Designing a nanobody against a Campylobacter DUF2442 protein

An aspartate sits on a strand of the target, a DUF2442 domain-containing protein from Campylobacter, and offers its negative charge to the binder. Just beyond it lies a helix with more acidic side chains, and aromatic residues flank the site. The binder is a nanobody with three binding loops, CDR1 to CDR3. All structures and outcomes described here are computed predictions about the interface, not measurements.

Target sequence: MFCKITSVKALENYTLLIGFDDGKKFIYDILSLCEKFEVFRDLKTIKGLFKQVKIEPKGYALSWNSSIDISADEIYFGDTTKFVGG

Starting nanobody: QVQLVESGGGLVQAGGSLRLSCAASRRIDEGYAVAWFRQAPGKEREFVAKIRWNIGFTTYGDSVKGRFTISRDKGKNTVYLQMDSLKPEDTAVYYCAAGETRISSTNPEIYEYWGQGTQVTVSS

The predicted pose of the binder on its target:
Amino acid sequence: MFCKITSVKALENYTLLIGFDDGKKFIYDILSLCEKFEVFRDLKTIKGLFKQVKIEPKGYALSWNSSIDISADEIYFGDTTKFVGG
Amino acid sequence: QVQLVESGGGLVQAGGSLRLSCAASRRIDEGYAVAWFRQAPGKEREFVAKIRWNIGFTTYGDSVKGRFTISRDKGKNTVYLQMDSLKPEDTAVYYCAAGETRISSTNPEIYEYWGQGTQVTVSS
């Protein structure tokens, strides 16, 4: 079960570079989520918020604030997730 | 305390379809997700699909992506798993589980509530 996040980097155009404990790395498209789900819209509309992403304890999720998060499995198996290494 | 009850399992020919239901005994918390796991004899429990209760965001394991669809009906406190294009390797006991969205994932140990499971058997 390699579904723990070990690294995250906010990239341009609302994308993330995310590493997992199985050594795999992915590019994940947050912009699509902002367009589909209201809860993510603040990431586009609040200046600086997108870059404040952090890894939750134990690596099971990313969060930006108390209201905005995404879990490791939602990234790892996401429809817009692109494998880039590992 | 939430009780989850799965139904809809059975015997089906390869290529066929089944629809599983997971009924909750009370309202599922807005911050929860509901997931399906499955376990075949001699294997570890495998993540199948997850839906966030409030927003409907869905996630699928690689082995079922494109064939299975998870959905929910908030008014009935029920989650569904539509299983199409079934294969013999889909044979397993299917479990419904619920837990908080911030606590991912494919790890079954983090889910707080579990159903008793329903058997799905796919014959060749």

Numbering is sequential along each chain, not by an antibody scheme. At the start, the binder's Lys50, Arg52 and Arg102 face the target's Asp69, Asp73 and Glu74. Each variant is made from the best design so far and compared with it.

The binder carrying T101R shows a large gain in predicted affinity. In CDR3, Thr101 only grazes the target's Asp69 and Ser71, whereas the longer, positive arginine lies against Asp69 and forms a salt bridge with it. This charge pairing probably explains the gain, perhaps helped by the binder's Ile103 settling on the target's Tyr60. The change is kept.

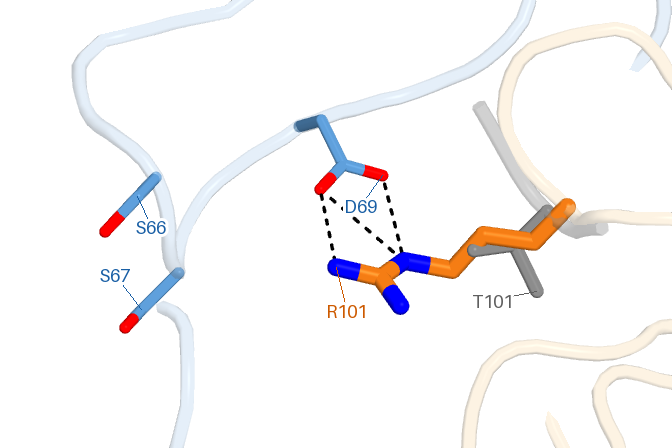
T101R is shown with the old side chain in gray, the new one in orange and the target's Ser66, Ser67 and Asp69 in blue. Each close-up shows one of several predicted models, with close polar atoms joined by dashes; a bond that most other predictions lack is treated as absent in the text.

The binder is altered by R52N, and its predicted grip loosens greatly. Arg52, in CDR2, forms salt bridges with the target's Asp69 and Glu74 and a hydrogen bond to the Asp69 backbone. Asparagine is neutral and probably too short to span these acids, although the variant cannot be placed reliably on the target. Arg52 stays.

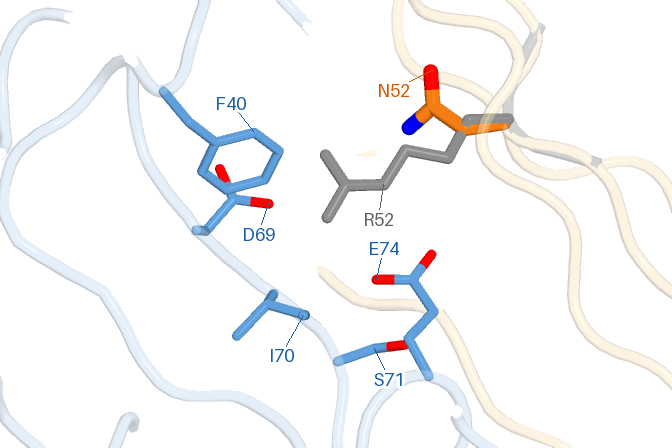
R52N is laid onto the earlier design's pose, near the target's Asp69 and Glu74.

For the R102Y variant, computed affinity declines sharply. In CDR3, Arg102 pairs with the target's Asp69 and hydrogen-bonds to the backbone of Asn65 and Ser66. Tyrosine touches the target's Ala61 and hydrogen-bonds to Asp69, but gives up the salt bridge and the backbone bonds. A neutral donor seems a poor substitute for a charge here, and the change is dropped.

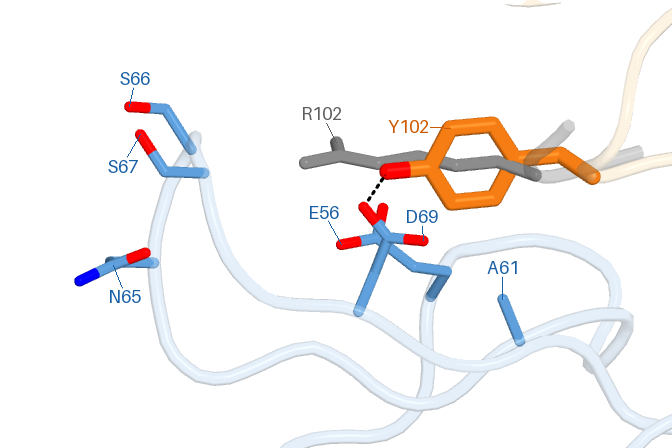
R102Y is shown with the target's Ala61, Asn65, Ser66 and Asp69.

With F57P, the binder shows a large loss of predicted affinity. Phe57 of CDR2 rests in a mostly hydrophobic patch formed by the target's Leu33, Phe37, Phe40 and Ile70, beside Glu74. Proline would cover less of it and could distort the loop, but no dependable pose emerges to confirm this. The variant is set aside.

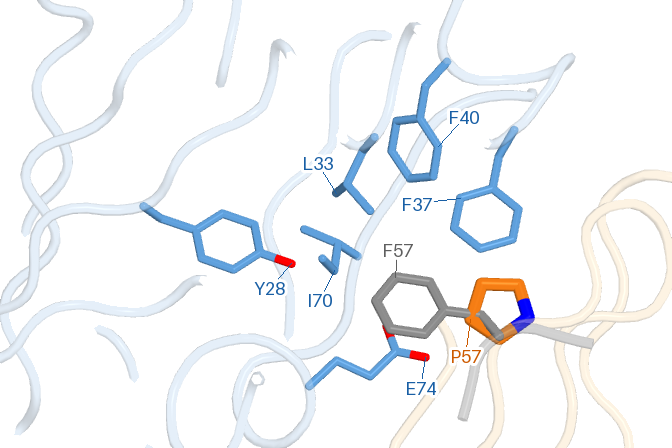
F57P is shown with the target's Leu33, Phe37, Phe40 and Ile70.

R102F+T106K greatly loosens the modelled grip. In CDR3, it removes the arginine that pairs with the target's Asp69 and puts a charge where Thr106 leans on the target's Phe77. The new contacts are uncertain. Losing Arg102 could be enough, given the tyrosine result, so the lysine cannot be judged separately. Neither change is kept.

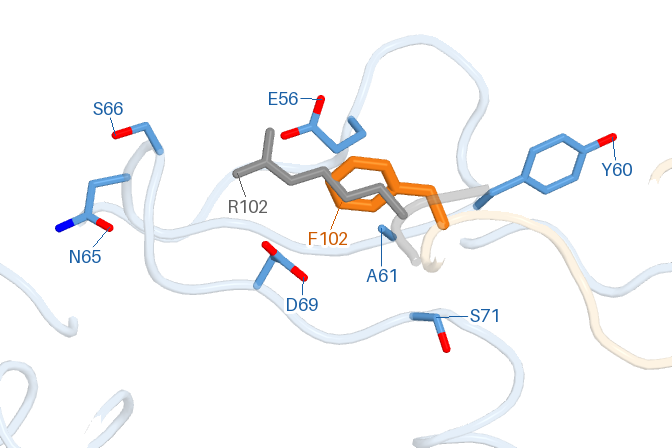
R102F is shown with the target's Asn65, Ser66 and Asp69.

For G56I+S105E, predicted affinity falls steeply. Gly56 in CDR2 and Ser105 in CDR3 only brush the target's Phe37 and Asp73, respectively. Isoleucine may strain the loop, and glutamate may be repelled by Asp73, but without a trustworthy pose both ideas remain guesses. The pair is discarded.

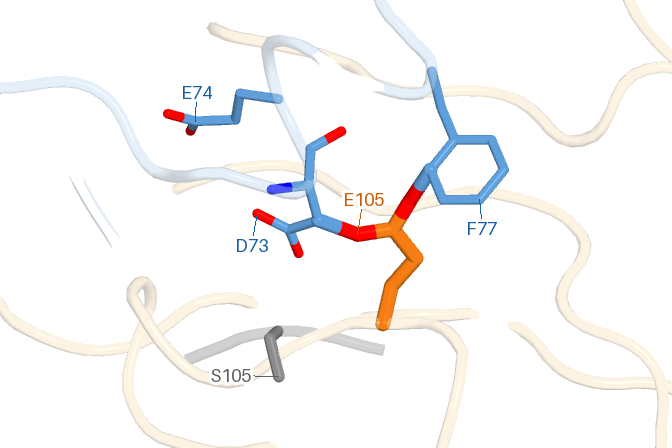
S105E is shown with the target's Asp73, Glu74 and Phe77.

The binder carrying R52I shows a large loss of computed affinity. Isoleucine has neither the charge nor the side-chain donors that Arg52 offers the target's Asp69 and Glu74, and the variant finds no clear placement. A hydrophobic replacement thus fails as the polar one does, and arginine remains.

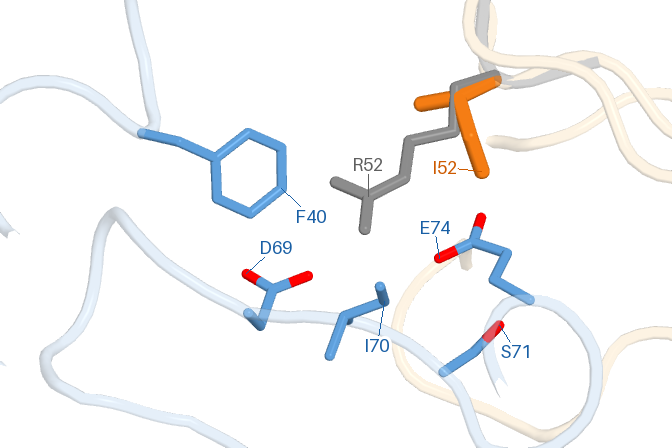
R52I is laid onto the earlier design's pose, near the target's Asp69 and Glu74.

The binder is altered by T59F+S104R, and its expected grip becomes much weaker. Thr59 in CDR2 and Ser104 in CDR3 both lie at the edge of contact with the target's Asp73 and its neighbours. The larger side chains may not fit, though their positions are unresolved. An added positive charge is evidently no guarantee, and both changes are dropped.

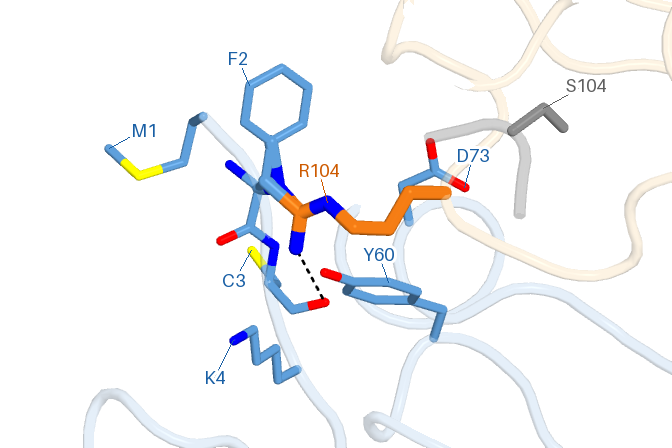
S104R is shown with the target's Cys3, Lys4, Tyr60 and Asp73.

For the I103E+T106F variant, predicted affinity improves. In CDR3, position 103 trades contact with the target's Tyr60 for a salt bridge to its Lys58. Where Thr106 meets only the target's Phe77, Phe106 spreads across Phe2, Cys3, Asp73, Tyr76 and Phe77, a largely nonpolar surface that should suit a ring. The binder's framework residue Phe47 also gains contact with Phe77. Either change could be responsible, and both are carried forward.

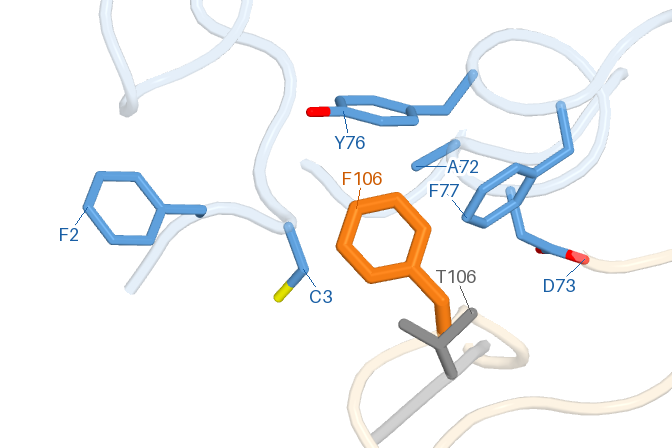
T106F is shown with the target's Phe2, Cys3, Tyr76 and Phe77.

With F57M+N107D, the binder shows a gain in modelled affinity. Met57 keeps the ring's contacts with the target's Leu33, Phe37 and Glu74 and also reaches Phe40, perhaps because a flexible chain follows the patch more closely. In CDR3, Asn107 has no steady partner, while Asp107 touches the target's Cys3. The binder's Phe106 also picks up the target's Ala72. Both changes are kept, their shares unknown.

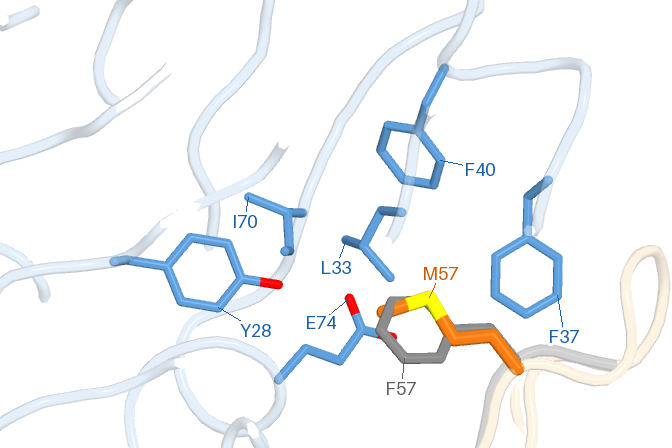
F57M is shown with the target's Leu33, Phe37 and Phe40.

K50R+M57F+R101H+F106M loosens the predicted grip greatly. In CDR2, Arg50 retains the salt bridge to the target's Glu74 but loses lysine's links to Ser71 and Asp73. His101 offers the target's Asp69 a hydrogen bond in place of a salt bridge. Met106 holds only the target's Phe77, and Phe57 exchanges the target's Phe40 for Ile70. With so much altered, no single change can be blamed, and none is kept.

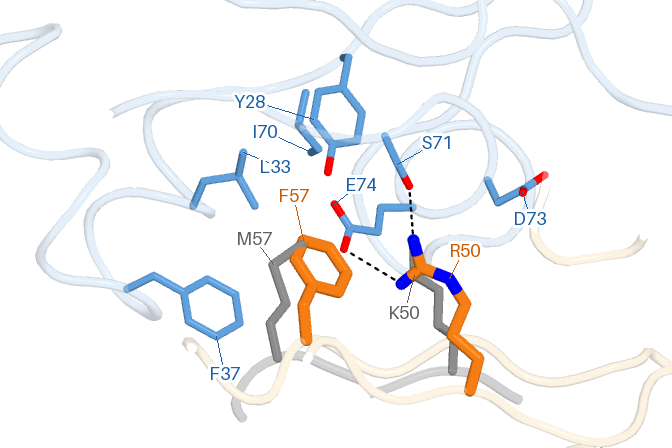
M57F+K50R is shown with the target's Leu33, Phe37, Ser71, Asp73 and Glu74.

For R52S+F106L, computed affinity declines sharply. Ser52 loses the target's Asp69 and scarcely reaches Glu74, while Leu106 keeps only the target's Asp73 and Phe77 from the ring's broad footprint. A new hydrogen bond from the binder's Thr59 to Asp73 apparently cannot compensate, and the variant is set aside.

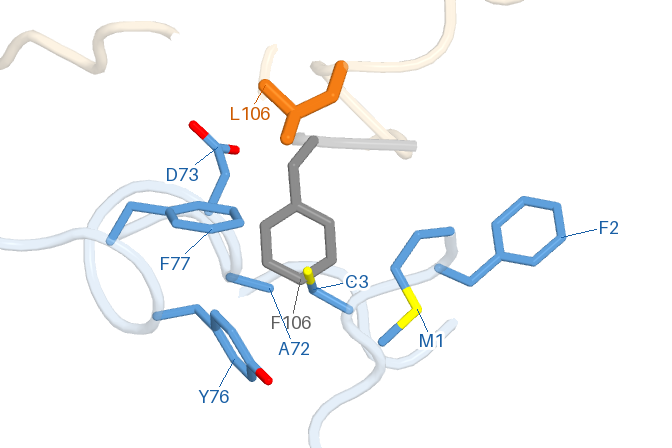
F106L is shown with the target's Cys3, Asp73, Tyr76 and Phe77.

The binder carrying R52H+S105D shows a large loss of predicted affinity. Histidine is shorter than arginine and mostly neutral, so it is unlikely to bridge the target's Asp69 and Glu74. Asp105 would bring a negative charge close to the target's Asp73. The binding geometry is too uncertain to check either explanation, and neither change is retained.

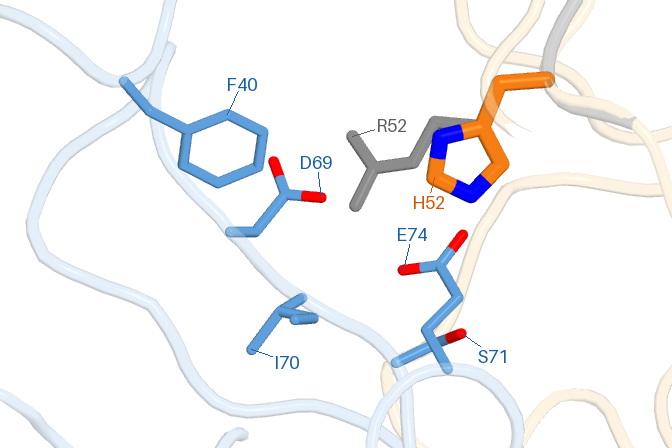
R52H is laid onto the earlier design's pose, near the target's Asp69 and Glu74.

The binder is altered by E30D+E100R+E103D+S105A, and its predicted grip tightens. Ser105 only skims the target, whereas Ala105 sits against the target's Asp73 and hydrogen-bonds to it through its own backbone. The shorter Asp103 gives up the salt bridge to the target's Lys58, which therefore seems dispensable. Nearby, the binder's Arg102 and Ser104 gain contact with the target's Ala61 and Tyr60, respectively. Positions 30 in CDR1 and 100 in CDR3 make no steady contact before or after, though Arg100 might help through overall charge. No change is tested alone, and all four are carried forward.

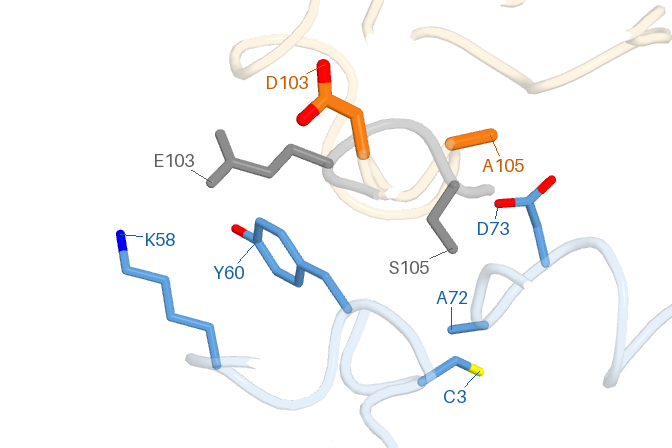
S105A+E103D is shown with the target's Lys58, Tyr60 and Asp73.

For the F106Y variant, modelled affinity drops steeply. Tyrosine gains a hydrogen bond to the backbone of the target's Cys3 and touches Phe2, but no longer lies against Met1, Ala72 or Tyr76. The binder's Asp107 also loses its packing against the target's Tyr60. The added hydroxyl probably shifts the ring out of a close fit, at a cost the new bond does not repay. Phe106 stays.

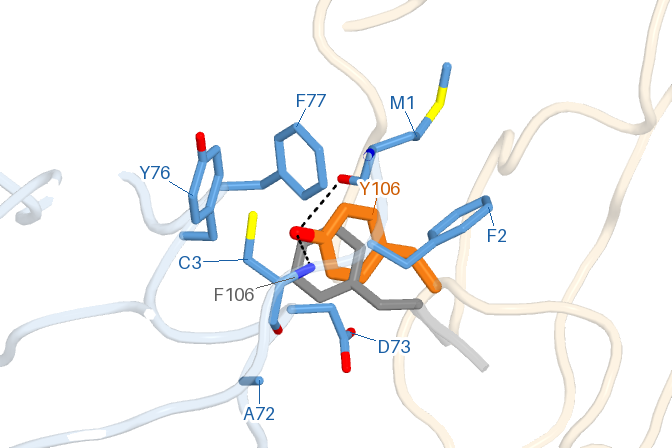
F106Y is shown with the target's Met1, Cys3, Ala72, Tyr76 and Phe77.

With R52F+S104L, the binder shows a large loss of expected affinity. Phenylalanine cannot form the salt bridges of Arg52, and leucine adds bulk where Ser104 already meets the target's Tyr60. No reliable complex is predicted. Because losing Arg52 is costly by itself, this says little about leucine, and both changes are dropped.

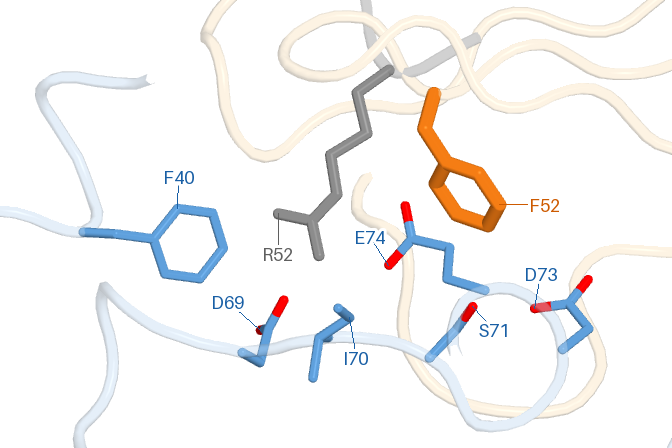
R52F is laid onto the earlier design's pose, near the target's Asp69, Asp73 and Glu74.

R101N+F106D greatly loosens the computed grip. Asn101 hydrogen-bonds to the target's Asp69 but loses the salt bridge. Asp106 touches only the target's Met1 and Phe77 and brings a like charge toward Asp73, which also loses its hydrogen bond from the binder's Ala105. Both changes plausibly hurt, and neither is kept.

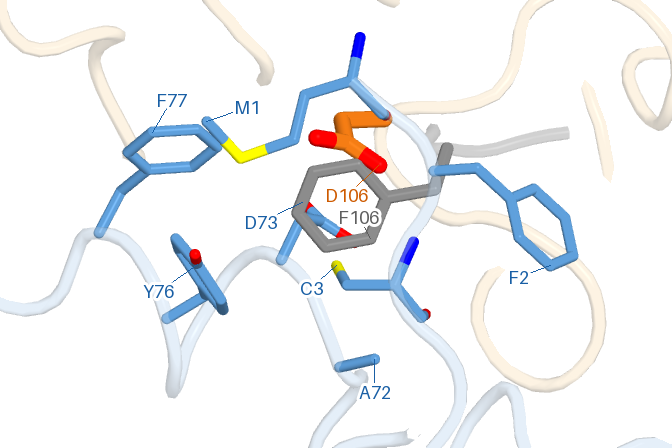
F106D is shown with the target's Met1, Asp73, Tyr76 and Phe77.

The best design overall is the starting nanobody with E30D+F57M+E100R+T101R+I103D+S105A+T106F+N107D. It is predicted to bind far better than the start, and its interface is modelled with confidence.

Final sequence: QVQLVESGGGLVQAGGSLRLSCAASRRIDDGYAVAWFRQAPGKEREFVAKIRWNIGMTTYGDSVKGRFTISRDKGKNTVYLQMDSLKPEDTAVYYCAAGRRRDSAFDPEIYEYWGQGTQVTVSS

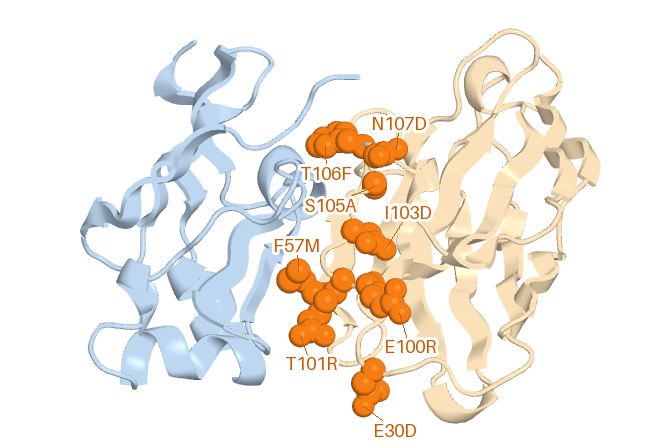
The whole final complex is shown with the target in pale blue, the binder in pale orange and the side chains that differ from the start as orange spheres.

The predictions favor long, positive side chains against this target's acidic centre. The binder's Arg52, Arg101 and Arg102 converge on the target's Asp69, and a single-change comparison supports each. Arg52 also reaches the target's Glu74, while the binder's Lys50 engages Ser71, Asp73 and Glu74, although lysine's own contribution is not isolated.

Around that centre, they favor well-fitted hydrophobic groups: phenylalanine at binder position 106, between the target's N-terminus and its Tyr76 and Phe77, and methionine or phenylalanine at 57, against the target's Leu33 and Phe37. Small residues at binder positions 56, 59, 104 and 105 look safest, though that evidence comes only from combined changes. The predictions argue against replacing the central arginines with neutral residues, putting proline at 57 or adding even a hydroxyl to Phe106, and more tentatively against non-aromatic residues at 106 or an acid at 105, next to the target's Asp73.